# Designing a nanobody against a winged helix-turn-helix protein

The target was a winged helix-turn-helix domain-containing protein from Halobacteria.

Target sequence: MASKQENEAGTNEEINWNVISYVISSHYRLAVLERLSEGPATPTRIASDTEQHVAHISRALQRLRERDQVDLLVPEDRTKGRVYGLTDEGERSWKIIDEEELL

Starting nanobody: QVQLQESGGGLVQAGGSLRLSCAASGYSISSYNMGWYRQAPGKEREFVAAIYVNDRILYADSVKGRFTISRDNAKNTVYLQMNSLKPEDTAVYYCAASDWYSDDDYYWGQGTQVTVSS

The predicted pose of the binder on its target:
């Protein structure tokens, strides 16, 4: 009953609590989502901006990508300039997480 | 390293209550985000409730108002009080832990069966 299913045509989508709980359980995953909410970035740039080691950032990006929260915005075979951004689902997740700060 | 053991599952009639326990060993739960997930036959494992290291609590909408998560750091145990149980709550309930400072996936318990009969 408490699901945020569409109660009216074209409104709120159901909240994916599996994803939200997963993101906020790790400071690496949270840091990535937060940083990408400010715009696309490479793993190296995210690591620098969040003061985290790039290996942790890269793994967090992989796990978030597996869950449709981020996506690679350049061709997969690119070796440099692998820019990531939030998907529509990632933007939605961040919005909910930002609101949870108030709870 | 973290070992989690759930207990307290069983068969209960609709409208009844159960209290699940998740005893942790190997590490103190005070430094972990702790949570409960459940999986019904043929469905994906779904989030139920979590209590985070800063004591913030999160519930799935489907259980809010009926379930209460709590923890006892001295006993290294997390609880899920489940009230007003419904047949759709029938599932295997898993305790989960995540280290805030790790990029590893969840550590999972073995699960405890909850069956709510109508």
């Amino acid at each position: 009953m408490a699901s945020k299913q569409e109660n009216e045509a074209g409104t709120n989508e159901e909240i994916n609590w599996n994803v939200i709980s997963y993101v906020i359980s790790s400071h690496y995953r949270l840091a990535v989502l937060e940083r990408l909410s400010e715009g696309p970035a490479t793993p190296t740039r995210i690591a620098s901006d969040t003061e985290q080691h790039v290996a942790h950032i890269s793994r967090a990006l992989q796990r978030l990508r597996e869950r449709d929260q981020v996506d690679l915005l350049v061709p997969e075979d690119r070796t440099k300039g692998r820019v990531y951004g939030l998907t529509d689902e990632g933007e939605r997740s961040w919005k909910i997480i930002d609101e949870e700060e108030l709870l | 390293q973290v070992q989690l053991q759930e207990s307290g599952g069983g068969l209960v009639q609709a409208g009844g209550s159960l209290r699940l326990s998740c005893a942790a060993s190997g590490y103190s739960i005070s430094s972990y985000n702790m949570g409960w997930y459940r999986q019904a036959p043929g469905k994906e494992r779904e989030f139920v409730a979590a209590i985070y290291v800063n004591d913030r609590i999160l519930y799935a909408d489907s259980v809010k108002g009926r379930f209460t998560i709590s923890r006892d750091n001295a006993k290294n145990t997390v609880y899920l009080q489940m009230n007003s149980l419904k047949p759709e709550d029938t599932a295997v309930y898993y305790c989960a832990a995540s280290d805030w400072y790790s990029d590893d996936d969840y550590y999972w318990g073995q699960g405890t069966q909850v069956t709510v009969s109508s």

Nothing here was measured in a lab: every structure and every effect on binding is a model's prediction.

## Design 1: Y106T

With Y106T in CDR3, the binder was expected to bind about as tightly as its parent, the starting nanobody. Threonine kept a hydroxyl group but gave up the aromatic ring. Neither version could be placed reliably on the target, so contacts could not explain the result. The substitution was not kept.

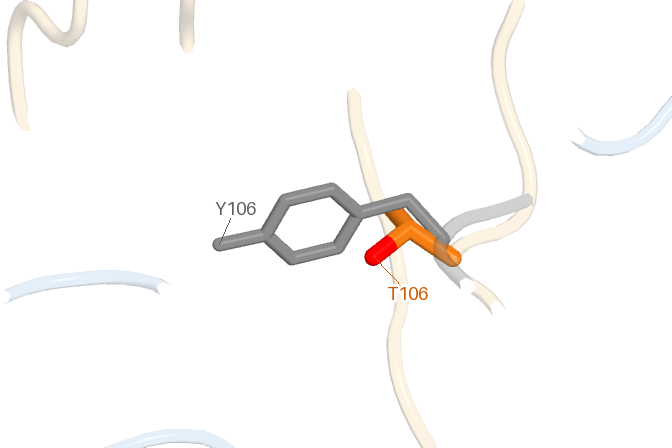
Y106T, with the old binder laid onto the new pose, the old side chain gray and the new one orange; target residues, blue in close-ups, are too distant to be drawn here. Here and below, any dashes link polar atoms that lie close in one sampled model; the description keeps to bonds found in a majority of the models.

## Design 2: S102T

S102T in the binder's CDR3 was expected to leave affinity for the target essentially intact. It added only a methyl group to a small polar side chain. The binder's position on the target remained uncertain, and the parent stayed the same.

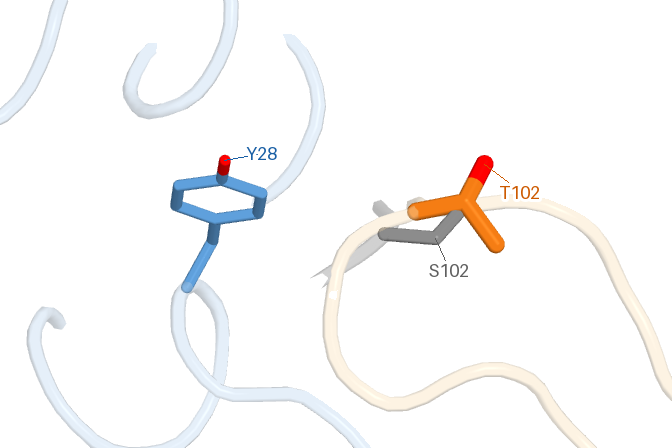
S102T beside target Y28.

## Design 3: S102D and D103L

Once S102D and D103L were introduced, the nanobody was predicted to be neither a tighter nor a weaker binder. The pair shifted a negative charge one place along CDR3 and put a hydrophobic side chain where it had been. There was still no dependable pose to interpret, and neither substitution was kept.

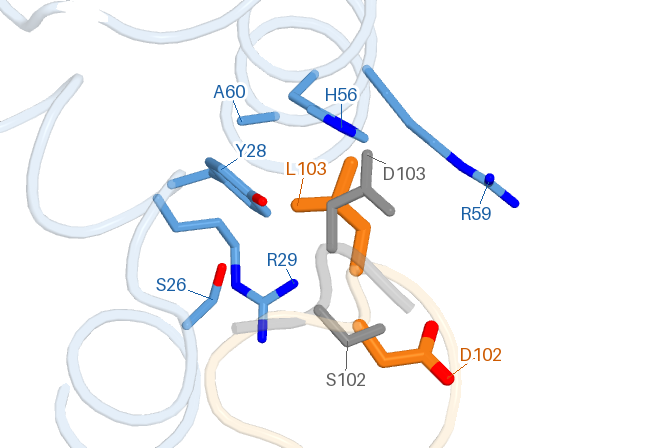
S102D and D103L with target S26, Y28, R29, H56, R59 and A60.

## Design 4: L58F and S98Y

Following L58F in CDR2 and S98Y in CDR3, the modelled complex showed impaired binding. Both substitutions brought in bulky aromatic rings, which may have been hard to accommodate. Without a trustworthy pose, however, the loss could not be traced to a contact or to either position. Both were dropped.

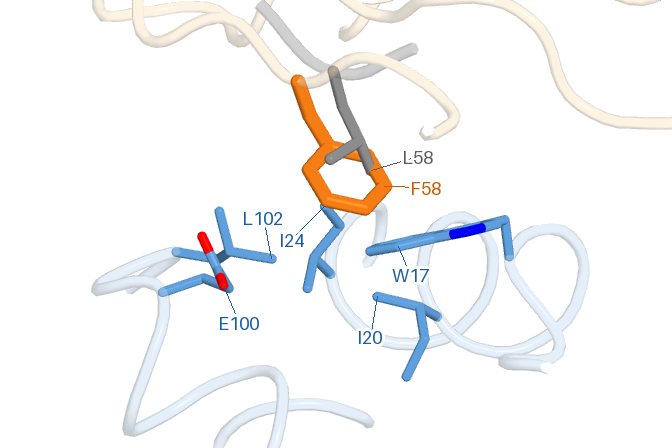
L58F with target W17, I20, I24, E100 and L102.

## Design 5: N33H and Y101N

With N33H in CDR1 and Y101N in CDR3, the binder was expected to bind about as tightly as before. Position 33 gained a small polar ring, while position 101 traded a large ring for an amide. The binder still had no well-defined place on the target, and the starting nanobody remained the parent.

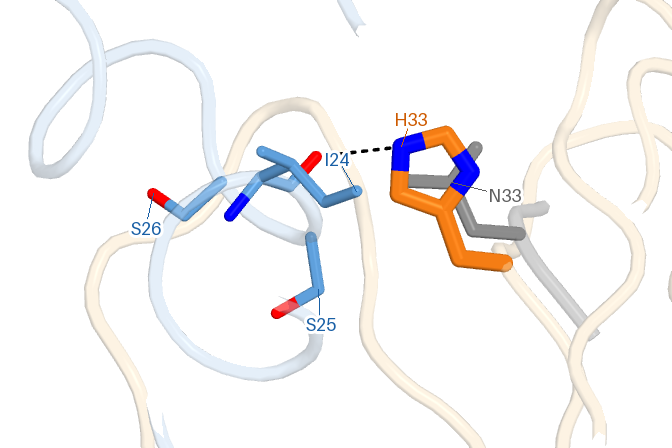
N33H with target I24, S25 and S26.

## Design 6: D103A and Y106T

D103A and Y106T in the binder were expected to lower affinity for the target. Together they stripped a charge and an aromatic ring from CDR3. Because Y106T alone had made little difference, the loss probably came from D103A or from the combination, though the poses were too uncertain to show why. Neither was carried forward.

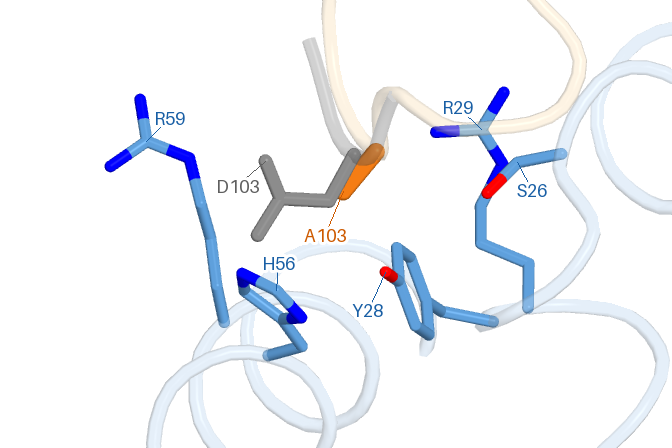
D103A with target S26, Y28, R29, H56 and R59.

## Design 7: N33F and Y101N

Once N33F and Y101N were introduced, the nanobody became a tighter binder in the prediction. Unlike its parent, it had a well-defined pose. Binder F33 lay against S21 and S25, which sit about a turn apart on a target helix, while binder N101 only grazed target H27 and Y28.

Design 5 differed only in having histidine at position 33, so phenylalanine made the difference between the two. Its nonpolar ring plausibly suited the shallow surface left by the small serines better than a polar side chain did. Whether Y101N was also needed remained unknown. This design, with both substitutions, became the parent.

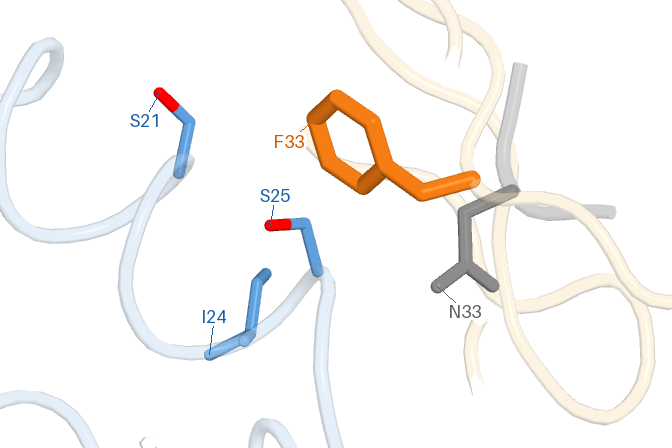
N33F with target S21, I24 and S25.

## Design 8: D105L

Following D105L in CDR3, the complex showed essentially unchanged predicted binding. In the parent, D105 had rested against target Y22, hydrogen-bonded to it and formed a salt bridge with target R67. Leucine made no lasting contact. Elsewhere, binder R56 lost its hydrogen bond to the backbone of target L102, and binder D104 gained a salt bridge with target R63.

The neighbouring aspartate may have compensated for the missing one, since this part of the target offers more than one arginine. The substitution was not kept.

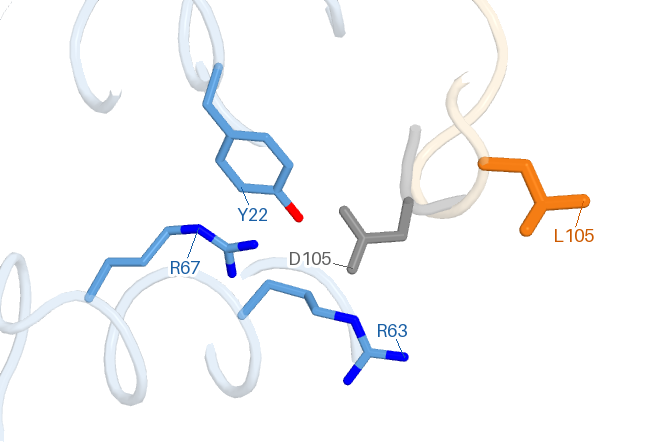
D105L with target Y22, R63 and R67.

## Design 9: Y52M and R56F

With Y52M and R56F in CDR2, the binder was expected to bind less tightly. Both original residues had held the target's C-terminal tail. Binder Y52 had touched target I24 and L102 and hydrogen-bonded to the L102 backbone. Binder R56 had lain along target L102 and L103, hydrogen-bonding to the backbone of E101, L102 and L103.

Afterwards, methionine touched only target I24 and phenylalanine only target L102. Exposed backbone in a loop offers polar groups that these nonpolar side chains cannot satisfy, which likely explained the loss, although the two effects could not be separated. The parent was retained.

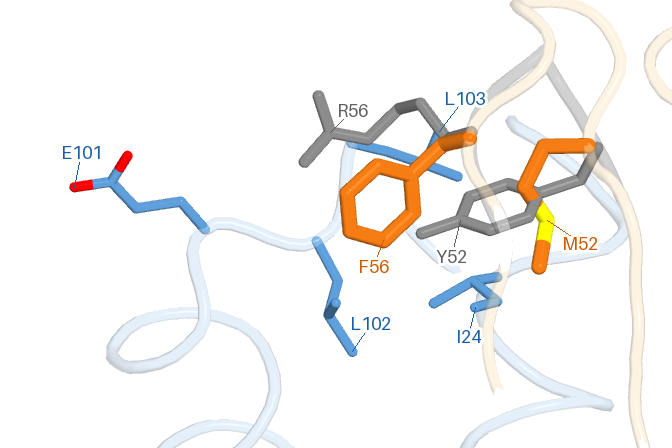
Y52M and R56F with target I24, E101, L102 and L103.

## Design 10: D105Y

D105Y in the binder was expected to leave affinity for the target about where it was. Like leucine, tyrosine gave up the aspartate's interactions with target Y22 and R67 and found no stable partner. Meanwhile, binder F33 reached target I24, and binder N101 gained a hydrogen bond to target H27.

Those gains may have offset the loss, or D105 may have contributed less than its contacts suggested. The parent kept its aspartate.

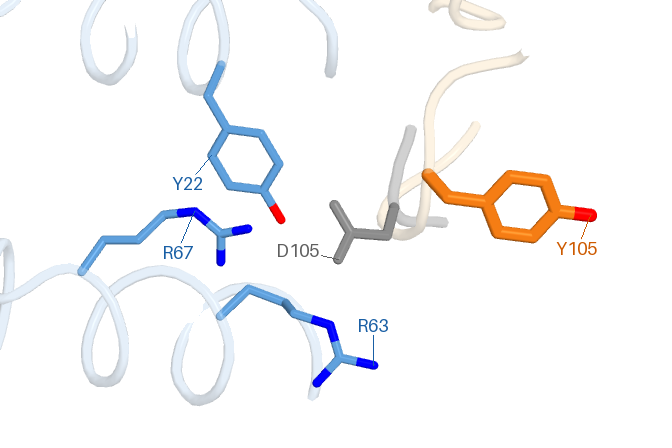
D105Y with target Y22, R63 and R67.

## Design 11: W100Y and D103N

Once W100Y and D103N were introduced into CDR3, the nanobody was predicted to become a tighter binder. Binder W100 had covered target S25, S26 and H27, with a backbone-to-backbone hydrogen bond to H27. Tyrosine preserved all of this and also reached target L30.

Binder D103 had sat against target Y28 and R59, with a hydrogen bond to H56 and a salt bridge to R59. Asparagine lost the salt bridge but kept the packing and extended it to target A60. It hydrogen-bonded to the backbone of target H56, while its own backbone bonded to R59. Elsewhere, binder F33 gained contact with target I24, and binder D105 lost its hydrogen bond to target Y22 and its salt bridge to R67.

A closer fit may have outweighed the lost charge pairs, but neither substitution was tested alone. Both went into the new parent.

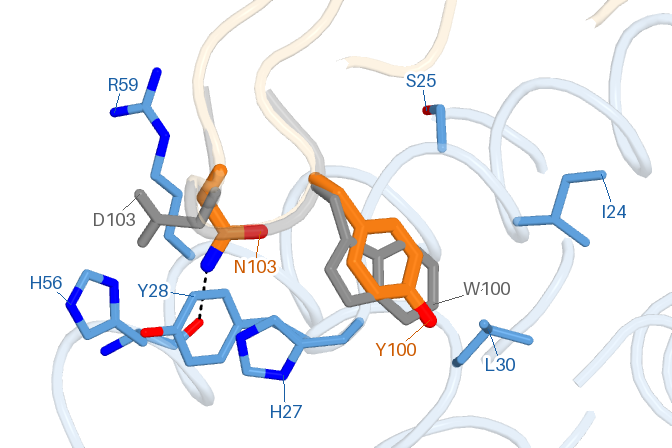
W100Y and D103N with target I24, S25, H27, Y28, L30, H56 and R59.

## Design 12: R56L and S102T

Following R56L and S102T, the complex showed impaired binding in the model. In this parent, R56 had hydrogen-bonded to the backbone of target L103, whereas leucine merely brushed target E101. Binder position 102 bonded to target S26 through its backbone, and threonine did so just as serine had.

R56L was therefore the likelier cause, again pointing to a need for a polar partner for the tail. S102T had also been neutral alone, though in a parent with no settled pose. Both were discarded.

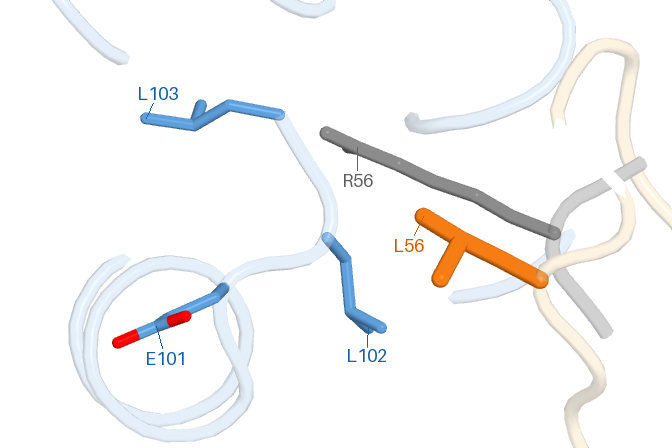
R56L with target E101, L102 and L103.

## Design 13: Y52I

With Y52I, the binder was expected to bind less tightly. Isoleucine kept tyrosine's contact with target I24 but had no hydroxyl to bond to the backbone of target L102. Binder D105 also lost a salt bridge with target R63. New hydrogen bonds from binder N54 to the target's L103 backbone and from binder N101 to target H27 apparently did not make up the difference.

This design isolated position 52. Together with design 9, it suggested that hydrophobic contact with I24 was not enough, and that tyrosine suited the site because it could also bond to the tail. Y52 stayed.

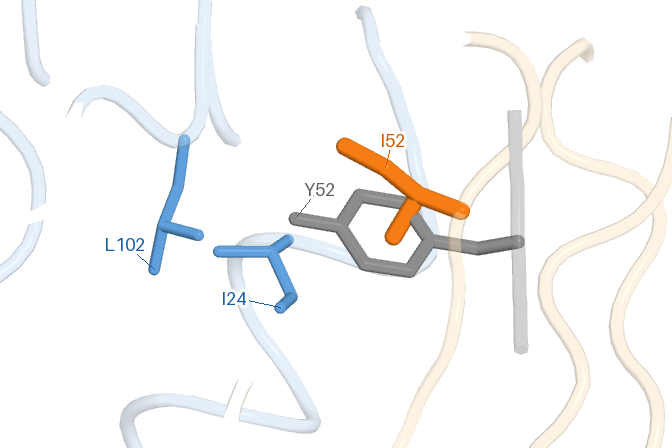
Y52I with target I24 and L102.

## Design 14: I57T and Y106F

I57T and Y106F in the binder were expected to raise affinity for the target. Position 57, in CDR2, had no persistent contact with the target before or after. At position 106, phenylalanine gave up tyrosine's hydrogen bond to the backbone of target S21 but kept the ring against target Y22 and S25.

Nearby, the backbone of binder N103 gained a hydrogen bond to target R29, and binder D105 recovered its hydrogen bond to target Y22 and its salt bridge to R67. Removing the hydroxyl may have let CDR3 settle differently, though an indirect effect of I57T could not be excluded. Both were carried forward.

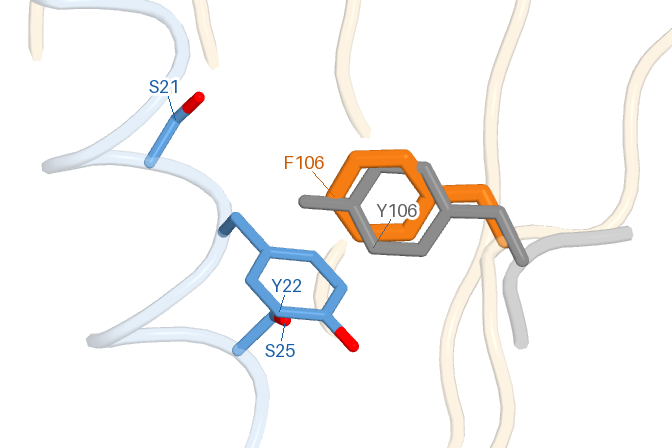
Y106F with target S21, Y22 and S25.

## Design 15: I29F

Once I29F was introduced into CDR1, the nanobody became a tighter binder, according to the model. Neither isoleucine nor phenylalanine consistently touched the target, so the contacts did not explain the gain. One possibility was that the larger ring helped support the loop from within the nanobody. This design became the parent.

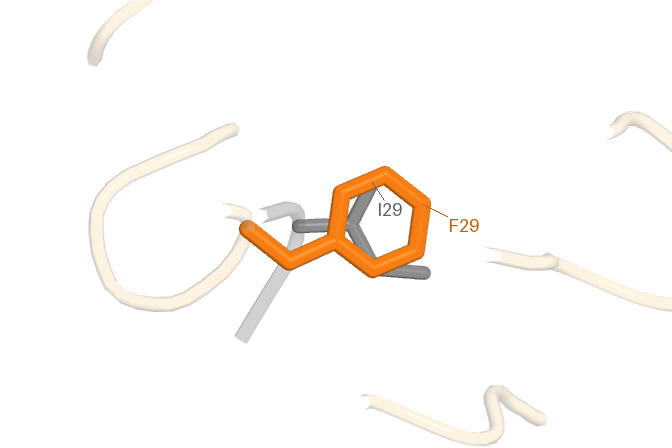
I29F, with no target residue near enough to be drawn.

## Design 16: L58I and F106Y

Following L58I and F106Y, the modelled complex showed severely impaired binding. Binder L58 had nestled against target W17 and L102. Isoleucine, which branches closer to the backbone, kept L102 but lost W17, touching target S21 and I24 instead. Binder Y106 stayed against target Y22 and S25 and restored the hydrogen bond to the S21 backbone.

Losing the broad hydrophobic surface of W17 may have been costly. The restored hydroxyl may also have hurt, which would agree with design 14, but the two effects could not be told apart. Neither substitution was kept.

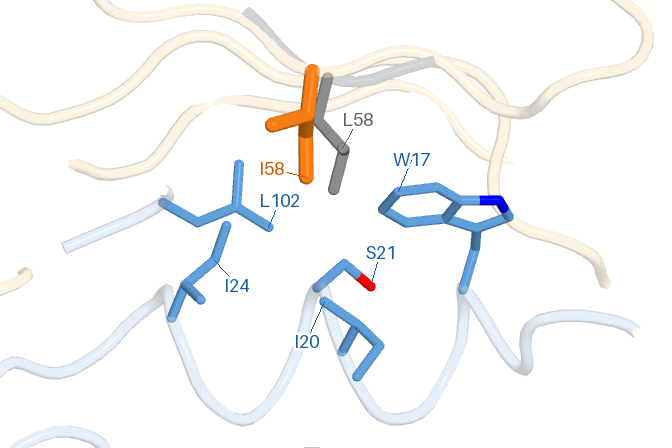
L58I with target W17, I20, S21, I24 and L102.

## The final design

The best overall was design 15, which carried I29F, N33F, I57T, W100Y, Y101N, D103N and Y106F. It was predicted to bind far better than the starting nanobody, and its interface was modelled with confidence.

Final sequence: QVQLQESGGGLVQAGGSLRLSCAASGYSFSSYFMGWYRQAPGKEREFVAAIYVNDRTLYADSVKGRFTISRDNAKNTVYLQMNSLKPEDTAVYYCAASDYNSNDDFYWGQGTQVTVSS

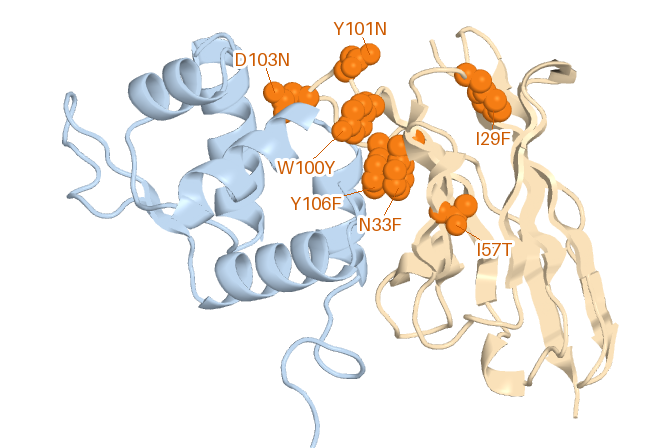
The whole final complex, with the target pale blue, the binder pale orange and the side chains that differ from the start as orange spheres.

## What this target wants from a binder

The predictions favoured aromatic and hydrophobic side chains along the target helix running from W17 to S25. Binder F33 covered target S21, I24 and S25, binder F106 met target Y22 and S25, and binder L58 bridged target W17 and L102. The nanobody's framework residues Y37, R45, F47 and D61 engaged the target's W17, N18 and S21 patch, though they were never varied.

At the target's tail, E101 to L103, the predictions favoured side chains able to hydrogen-bond to backbone, namely binder Y52 and R56. In CDR3, they favoured the pairing of Y100, against target S25 to H27 and L30, with a neutral N103 beside target Y28, H56, R59 and A60. The backbone of binder Y100 and S102 tied this loop to target H27 and S26. Binder D105 paired with target R63 and R67 but had been replaceable in an earlier parent, whereas phenylalanine at binder position 29 helped without any steady contact.

The clearest thing to avoid was swapping the tail's polar partners for nonpolar side chains. Replacing binder L58, shrinking position 103 to alanine and restoring tyrosine at 106 also came with weaker predicted binding, though each was tried only alongside another substitution.